Reading a Nanobody Interface One Swap at a Time

The target is a Por secretion system C-terminal sorting domain-containing protein from Epilithonimonas hungarica; the sequence shown may be one domain of it.

Target sequence: MGIVALMNIKNSIKVYPNPVSAGNQYTVNITWDGPALNQIYNLQVYNGNGGYVFGYQPTNGINYTTFSLQNQLPGIFIVNFTLNTGQVISKNILKW

Starting binder, a nanobody numbered sequentially along its chain: QVQLQESGGGLVQAGGSLRLSCAASGNISSSYILGWYRQAPGKEREFVAGIYGGGTDYADSVKGRFTISRDNAKNTVYLQMNSLKPEDTAVYYCAAHRLYSFTSYWGQGTQVTVSS

Modelled complex:
């Protein structure tokens, strides 16, 4: 998949709220629409030390997931999206 | 690289006020998300207050008593702490987070002690 197509997929993936805070019990929402729909094989979340936090493998037609960072230390987390092509796109989250 | 230096900690009686400062070396542009955290003995570090381009956030335990602010000309972040309680006793840390580079910078901390 070319660079423009990957950019379009990445831009259609939304991670919110960012920063995530106690006001929503540290709940992270991830949505993917348009170019990203049915393109994501899985996603995996890691903390700043490389520790695994959460994983999700979408089924066709599903375009969102949610999870809590309440039991994690404050800091920056990475979400790795593995596409059906095997390519990886990343998004970062700040937990207060 | 960014280095952060906290100041303004000390001993204060309950009900009192303190103002913490965090001076940054290097330019902390608007792309940095800036925050104050605290850690009491035997407890995990917890979020206190944060400031970013989209606004401010506060821990519930400090809302209405603490105010975070930023002076871009002085490259400095402040925490105004009013109506202090013994439960506010902790080492306070300043942090600067740059999401796009997966990078966080931390100060060495300043002790705040609130006596009853």
């Amino acid at each position: 998949m070319g660079i423009v197509a990957l950019m379009n997929i990445k831009n259609s993936i939304k991670v919110y709220p960012n920063p995530v805070s106690a006001g929503n019990q540290y709940t992270v929402n991830i949505t993917w629409d348009g170019p990203a729909l049915n393109q994501i094989y899985n996603l995996q979340v890691y903390n700043g030390n490389g520790g695994y936090v959460f994983g999700y493998q979408p089924t066709n037609g599903i375009n969102y997931t949610t999870f809590s960072l309440q039991n994690q230390l404050p800091g920056i987390f990475i979400v790795n999206f593995t596409l059906n092509t095997g390519q990886v796109i990343s998004k970062n989250i700040l937990k207060w | 690289q960014v280095q952060l230096q906290e100041s303004g900690g000390g001993l204060v009686q309950a009900g009192g006020s303190l103002r913490l400062s965090c001076a940054a070396s290097g330019n902390i542009s608007s792309s940095y998300i800036l925050g104050w955290y605290r850690q009491a003995p035997g407890k995990e570090r917890e979020f206190v207050a944060g400031i970013y381009g989209g606004g401010t956030d506060y821990a519930d335990s400090v809302k209405g008593r603490f105010t975070i602010s930023r002076d871009n000309a002085k490259n400095t972040v402040y925490l105004q702490m009013n109506s202090l309680k013994p439960e506010d006793t902790a080492v306070y840390y300043c942090a600067a987070h740059r999401l796009y580079s997966f990078t966080s910078y931390w100060g060495q901390g300043t002790q705040v002690t609130v006596s009853s």

Every structure and every change in binding described here is a computational model's prediction; none of it was observed in an experiment.

1. Round 1 tries Tyr52Trp in CDR2, and the sequence containing it is predicted to bind the target more tightly. In the starting binder, Tyr52 lies against the target's Pro19 and Trp96, two residues in loops. Trp52 keeps both partners, and nearby the binder's Asp57 adds a hydrogen bond to the target's Ser21 while keeping the one it has to Trp96. A likely reason for the gain is that tryptophan offers a larger aromatic surface to the same proline and tryptophan. The swap is carried forward, so Trp52 is now part of the baseline.

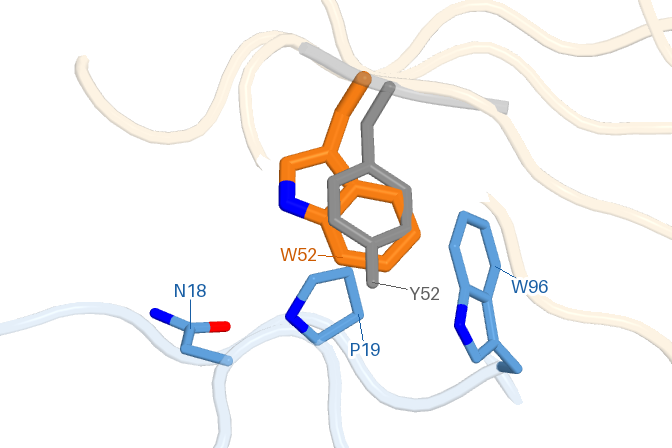
Close-up of Tyr52Trp, with the old side chain in gray, the new one in orange and the target's Asn18, Pro19 and Trp96 in blue. In every panel, a dashed line is a polar contact in that particular model; some don't hold up in repeat predictions, and the text doesn't count them.

2. Round 2 makes two CDR2 swaps together, Gly50Arg and Trp52Leu. Following them, the binder is predicted to bind the target far more weakly, and the baseline stays as it was. Gly50 has only a slight contact with the target's Trp96, while Trp52 covers both Pro19 and Trp96. The model finds no reliable placement for the double variant, so its new contacts can't be read. Leucine is greasy but not aromatic, and arginine brings bulk and charge to a spot that had no side chain; either could plausibly hurt, and this round can't separate them.

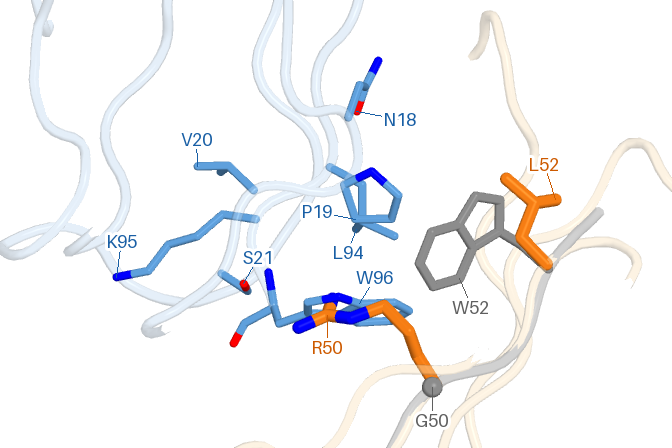
Close-up of Trp52Leu and Gly50Arg, laid onto the earlier design's pose, with the target's Pro19, Ser21, Leu94 and Trp96 among the residues drawn.

3. Round 3 pairs Ile33Thr in CDR1 with Gly50Thr in CDR2. Predicted binding to the target is what is examined, and the result is a large loss relative to the baseline, which is kept. Ile33 sits among three target residues, Pro19, Leu94 and Trp96, all of them largely nonpolar. Gly50 again has just its light touch on Trp96. The variant's pose is too uncertain to show what replaces these contacts. Threonine is more polar than isoleucine, which may suit such greasy company poorly, but the change at Gly50 could share the blame.

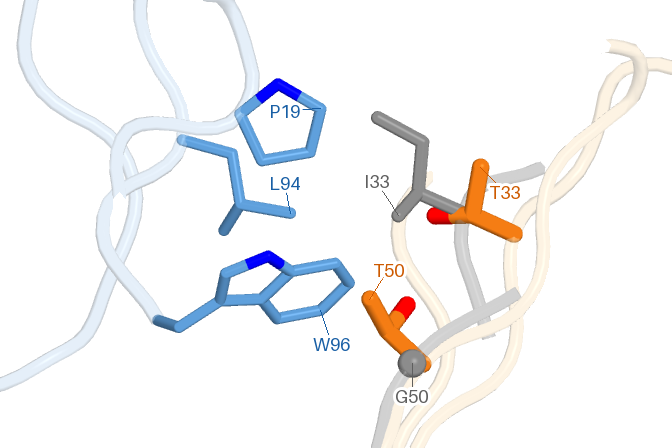
Close-up of Ile33Thr and Gly50Thr, laid onto the earlier design's pose, with the target's Pro19, Leu94 and Trp96.

4. Round 4 turns to CDR3 with Leu99Met, and the binder carrying it is predicted to be a weaker hit than the baseline. Leu99 nestles against the target's Ile76, Asn92 and Leu94, and its backbone hydrogen-bonds to Asn92. Met99 holds on to all of that and even adds Ile93, while the binder's Tyr37 picks up the target's Pro74. The one listed loss is elsewhere: Asp57 no longer hydrogen-bonds to Ser21. That missing bond may account for the drop, though the contacts at position 99 itself would not have suggested one. Leu99 stays.

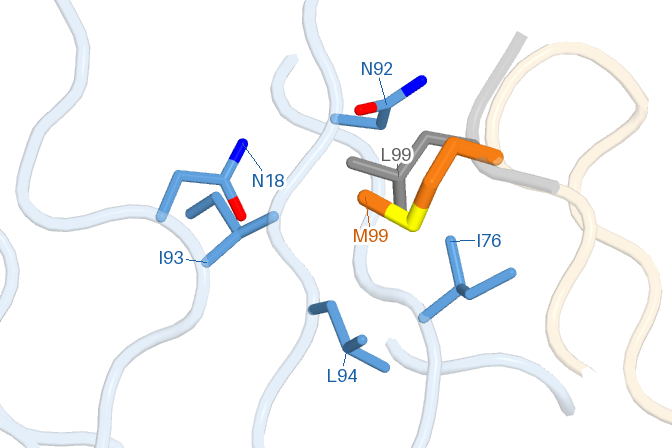
Close-up of Leu99Met, with the target's Asn18, Ile76, Asn92, Ile93 and Leu94.

5. Round 5 swaps a small CDR3 residue for a much larger one, Ser104His. With it, the binder likely ranks far below the baseline, by the model's estimate, and the swap is dropped. Ser104 makes only a faint contact with the target's Ile76. Once histidine is there, the model no longer places the binder with confidence. A bulkier, more polar ring beside a greasy isoleucine may be a poor fit, but with no trustworthy pose that remains a guess.

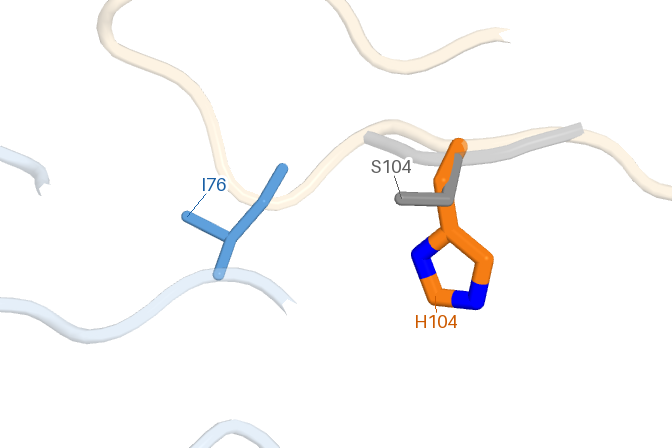
Close-up of Ser104His, laid onto the earlier design's pose, with the target's Ile76.

6. Round 6 combines Asp57Phe in CDR2 with Leu99Ile in CDR3. The model expects this binder to underperform the baseline by a wide margin, so neither swap is kept. Asp57 hydrogen-bonds to the target's Ser21 and Trp96 and also lies against Trp96. Leu99 contacts Ile76, Asn92 and Leu94, with its backbone bonded to Asn92. No dependable pose emerges for the pair. Phenylalanine's side chain can't make aspartate's hydrogen bonds, which is a plausible cost, but the change at Leu99 happened alongside it and the two can't be told apart.

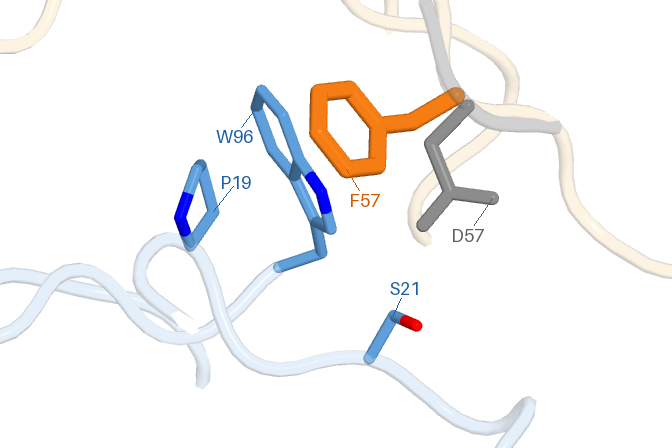
Close-up of Asp57Phe, laid onto the earlier design's pose, with the target's Pro19, Ser21 and Trp96.

7. Round 7 tests His97Val in CDR3, and the sequence containing it is predicted to bind the target much more loosely. His97 rests against the target's Leu94, a strand residue. Valine is greasy and might seem at home next to leucine, yet the model loses its grip on where the binder sits. One possible reason is size: valine is smaller than histidine and lacks its ring, so it may cover less of Leu94. The baseline keeps His97.

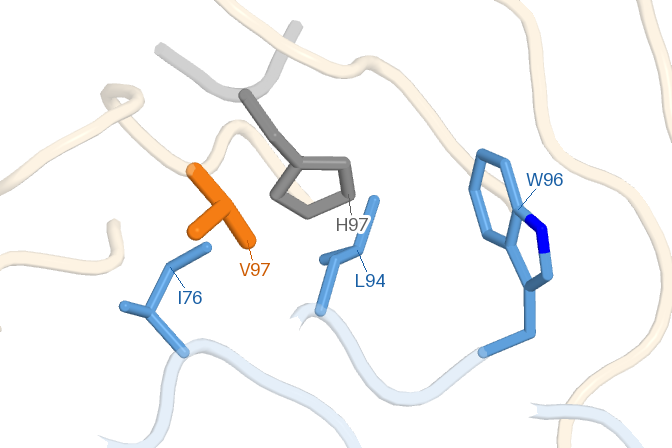
Close-up of His97Val, with the target's Ile76, Leu94 and Trp96.

8. Round 8 returns to position 104 in CDR3, this time with Ser104Gly. Following this swap, the binder is predicted to bind the target far more weakly, and the baseline is unchanged. All that the serine has here is its faint contact with the target's Ile76, and the glycine variant settles into no convincing pose. So modest a contact doesn't explain so large a drop. Glycine makes a loop more flexible, which could matter in CDR3, but the contacts can't confirm it.

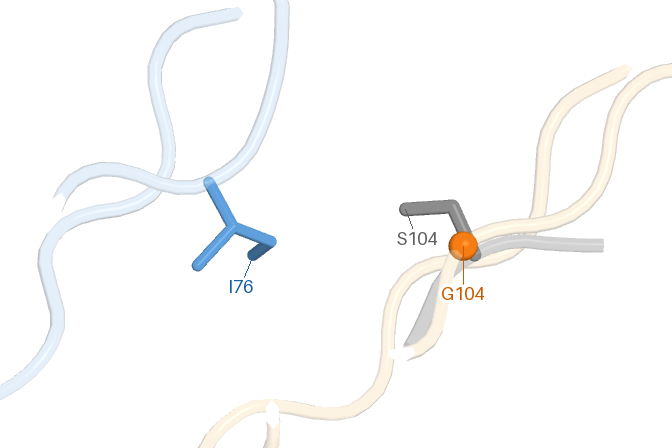
Close-up of Ser104Gly, with the target's Ile76.

9. Round 9 goes back to CDR1 with a gentle-looking swap, Ile33Val. Its predicted binding shows a large loss relative to the baseline, so Ile33 remains. The isoleucine touches the target's Pro19, Leu94 and Trp96 all at once. Valine is just as nonpolar but one carbon shorter, and with it the modelled pose becomes unreliable. The inference is that reach matters here as well as greasiness, although the size of the drop is striking for so small a change.

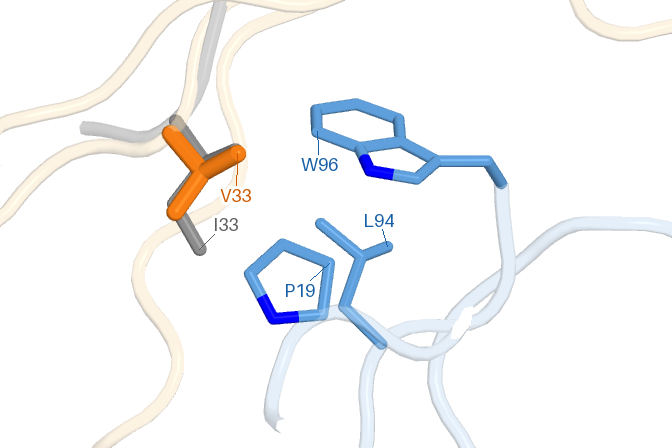
Close-up of Ile33Val, with the target's Pro19, Leu94 and Trp96.

10. Round 10 is Tyr100Arg in CDR3, and the binder with it is predicted to be a stronger hit than the baseline. Tyr100 sits at the edge of the interface, lightly touching the target's Asn92, and Arg100 does the same. Arginine is charged and polar, so it should be comfortable beside a polar asparagine, but the listed contacts are the same before and after and don't explain the gain. Arg100 joins the baseline.

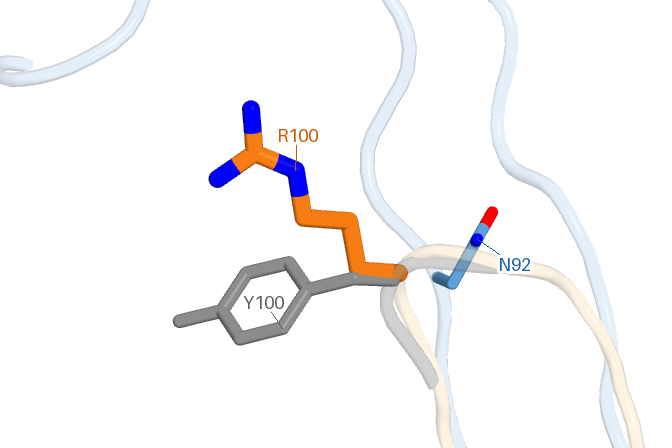
Close-up of Tyr100Arg, with the target's Asn92.

11. Round 11 applies Asp57Leu in CDR2 and Arg100Thr in CDR3 together. With both, the binder likely ranks far below the baseline, according to the model, and both are discarded. Asp57 is still hydrogen-bonded to the target's Ser21 and Trp96 and in contact with Trp96's surface; Arg100 has its light touch on Asn92. The variant has no pose worth reading. Leucine can't hydrogen-bond through its side chain, so losing those bonds is a reasonable suspicion, but the swap at Arg100 clouds the verdict.

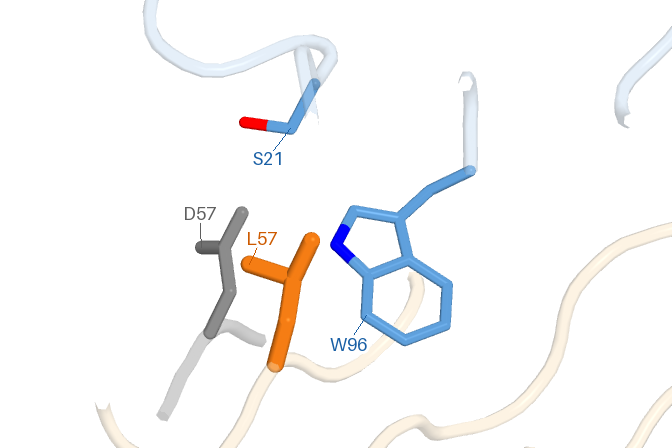
Close-up of Asp57Leu, with the target's Ser21 and Trp96.

12. Round 12 tries Leu99Thr in CDR3, alone. The model predicts that this binder falls far short of the baseline, and Leu99 stays in place. The leucine lies against the target's Ile76, Asn92 and Leu94, while its backbone holds Asn92. With threonine, the predicted placement can no longer be trusted. Threonine is smaller and more polar, so it probably makes a poorer partner for the isoleucine and leucine of this strand surface.

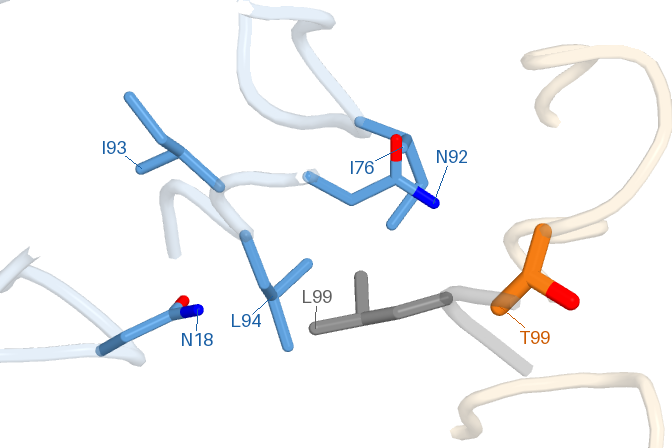
Close-up of Leu99Thr, with the target's Asn18, Ile76, Asn92, Ile93 and Leu94.

13. Round 13 joins Ile33Met in CDR1 to Gly53Leu in CDR2, and the sequence containing both is predicted to bind the target more tightly. Met33 keeps the target's Pro19 and Leu94 but gives up Trp96. Position 53 has no steady contact with the target, either as glycine or as leucine. Elsewhere, the binder's Tyr37 gains Pro74 and His97 gains Ile76, while Asp57 loses its hydrogen bond to Trp96 but keeps the one to Ser21. Methionine is long and nonpolar, which may suit this greasy patch, yet the two swaps came together and can't be credited separately. Both enter the baseline.

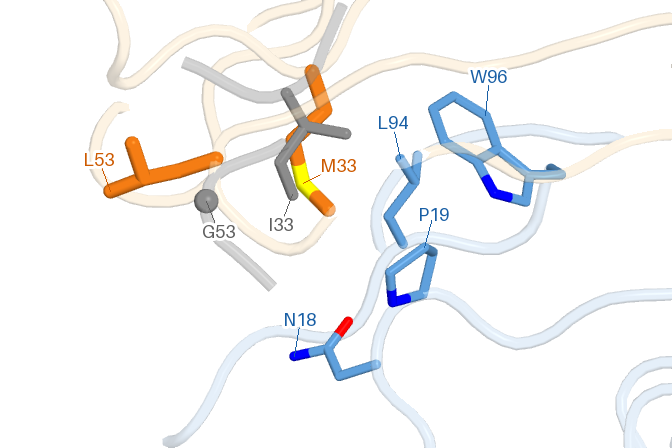
Close-up of Ile33Met and Gly53Leu, with the target's Asn18, Pro19, Leu94 and Trp96.

14. Round 14 takes away two aromatic side chains at once, with Trp52Ile in CDR2 and Phe102Ala in CDR3. Following these swaps, the binder is predicted to bind the target far more weakly, and the baseline holds. Trp52 covers the target's Pro19 and Trp96; Phe102 reaches Gly48, Ile76, Phe77 and Ile78. The model offers no credible pose for the variant. Both replacements are smaller and neither is aromatic, so lost nonpolar surface is the likely theme, with the share of each unknown.

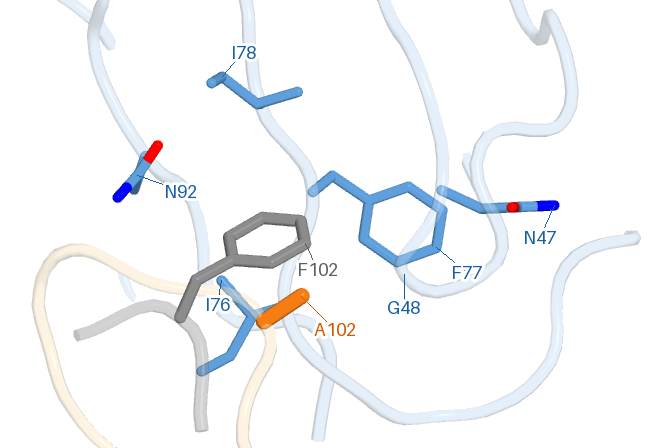
Close-up of Phe102Ala, laid onto the earlier design's pose, with the target's Asn47, Gly48, Ile76, Phe77, Ile78 and Asn92.

15. Round 15 isolates position 57 with Asp57Asn in CDR2. Its predicted binding is a loss relative to the baseline, so the aspartate is retained. Asp57 hydrogen-bonds to the target's Ser21 and rests against Trp96. Asn57 is nearly the same size, but it has no negative charge, and it keeps only slight contact with either residue. The charge itself seems to help here, presumably by strengthening the bond to Ser21.

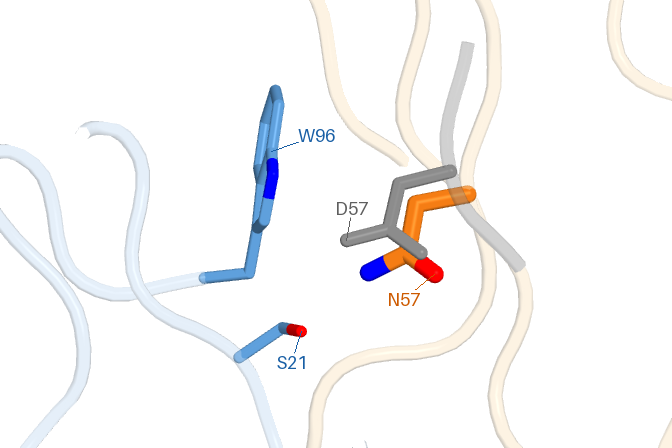
Close-up of Asp57Asn, with the target's Ser21 and Trp96.

16. Round 16 pairs Leu34Glu in CDR1 with Phe102Tyr in CDR3, and the binder with both is predicted to be a much weaker hit than the baseline. Leu34 brushes the target's Trp96, and Glu34 does no more. Phe102 contacts Gly48, Ile76, Phe77 and Ile78, whereas Tyr102 keeps only Ile78. Met33 gains Trp96, but His97 loses Ile76. The shrunken footprint at position 102 fits the decline, and a buried or partly buried charge at position 34 could add to it; this round alone can't divide the cost. Neither swap is kept.

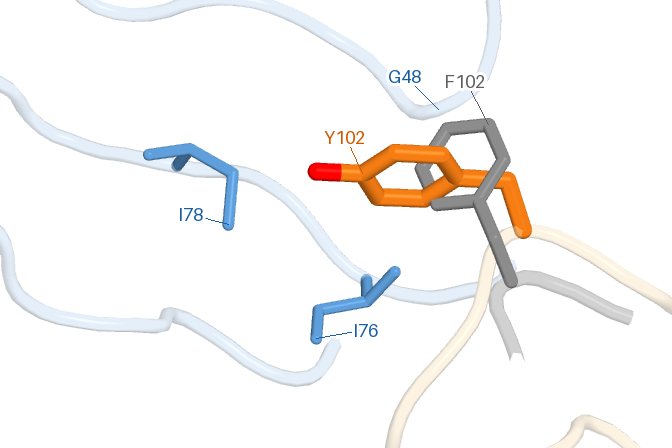
Close-up of Phe102Tyr, with the old binder laid onto the new pose and the target's Gly48, Ile76 and Ile78.

17. Round 17 makes Phe102Tyr by itself. With it, the binder likely ranks below the baseline, the model suggests, though without the large drop of the previous round. Tyr102 stays against the target's Ile78 and gains Asn92, but loses Gly48, Ile76 and Phe77. The two side chains differ by one hydroxyl group, and that added polarity probably sits badly in a mostly nonpolar pocket. Phe102 stays, and the milder loss hints that Leu34Glu was harmful in the earlier pairing.

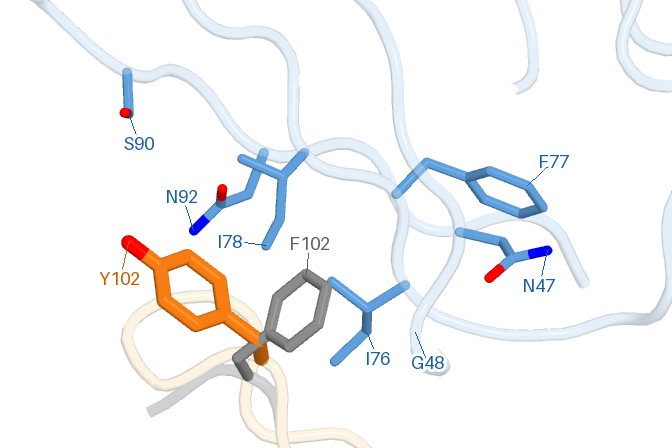
Close-up of Phe102Tyr, with the target's Gly48, Ile76, Phe77, Ile78 and Asn92 among the residues drawn.

18. Round 18 swaps Thr103Trp in CDR3, and the model expects the resulting binder to underperform the baseline. Thr103 has a slight contact with the target's Ile76; Trp103 has no steady contact with the target at all. A large aromatic side chain evidently doesn't find a surface to cover here, and its bulk may be awkward at this spot. Thr103 is kept.

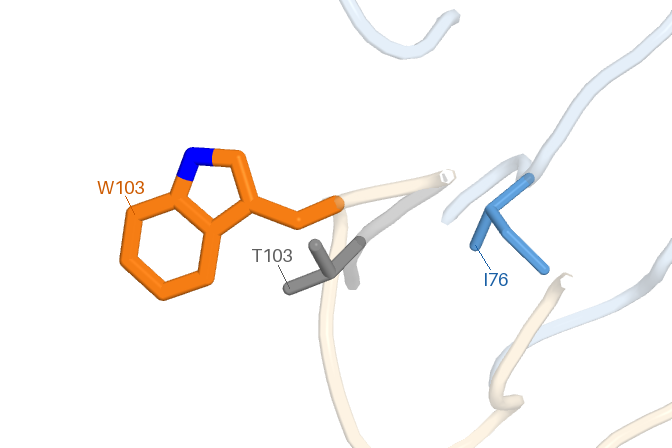
Close-up of Thr103Trp, with the target's Ile76.

The best design overall is therefore the baseline set in round 13, which carries Ile33Met, Tyr52Trp, Gly53Leu and Tyr100Arg. It is predicted to bind far better than the starting binder, and the model is moderately confident in its interface.

Final binder sequence: QVQLQESGGGLVQAGGSLRLSCAASGNISSSYMLGWYRQAPGKEREFVAGIWLGGTDYADSVKGRFTISRDNAKNTVYLQMNSLKPEDTAVYYCAAHRLRSFTSYWGQGTQVTVSS

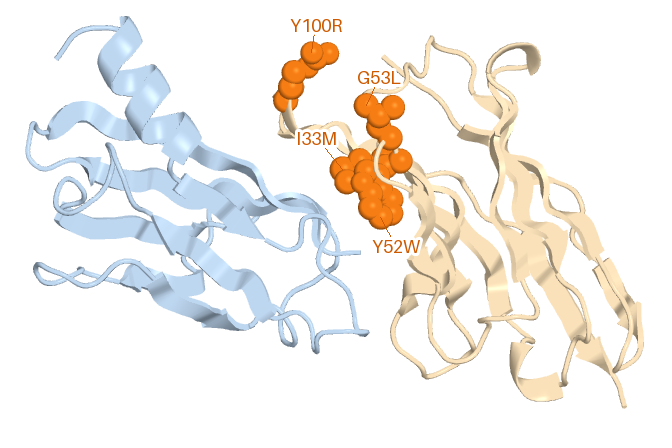
The whole final complex, with the target in pale blue, the binder in pale orange and the side chains that differ from the start as orange spheres.

What does this target want from a binder? The predictions favor nonpolar and aromatic side chains over most of the surface, with a negative charge at one edge. Around the target's Pro19 and Trp96, they favor tryptophan at position 52; the leucine and isoleucine tried there both came with a second swap and both fared badly. At position 33, next to Pro19 and Leu94, they favor a long nonpolar side chain. Valine alone fails, threonine fails in company, and methionine succeeds, though only alongside Gly53Leu.

Position 57 is best left as aspartate, facing the target's Ser21 and Trp96. Asparagine alone is worse, and the greasy replacements fail in pairs. In CDR3, leucine at position 99 suits Ile76, Asn92 and Leu94 better than methionine or threonine, and phenylalanine at position 102 suits Gly48, Ile76, Phe77 and Ile78 better than tyrosine. His97 is worth keeping over valine, and Arg100 is favored over tyrosine for reasons the contacts don't reveal.

The predictions also advise caution where contact looks slight. Ser104 tolerates neither histidine nor glycine, and tryptophan at position 103 loses what little contact threonine had. Gly50 was changed only in failing pairs, so its own role is still open.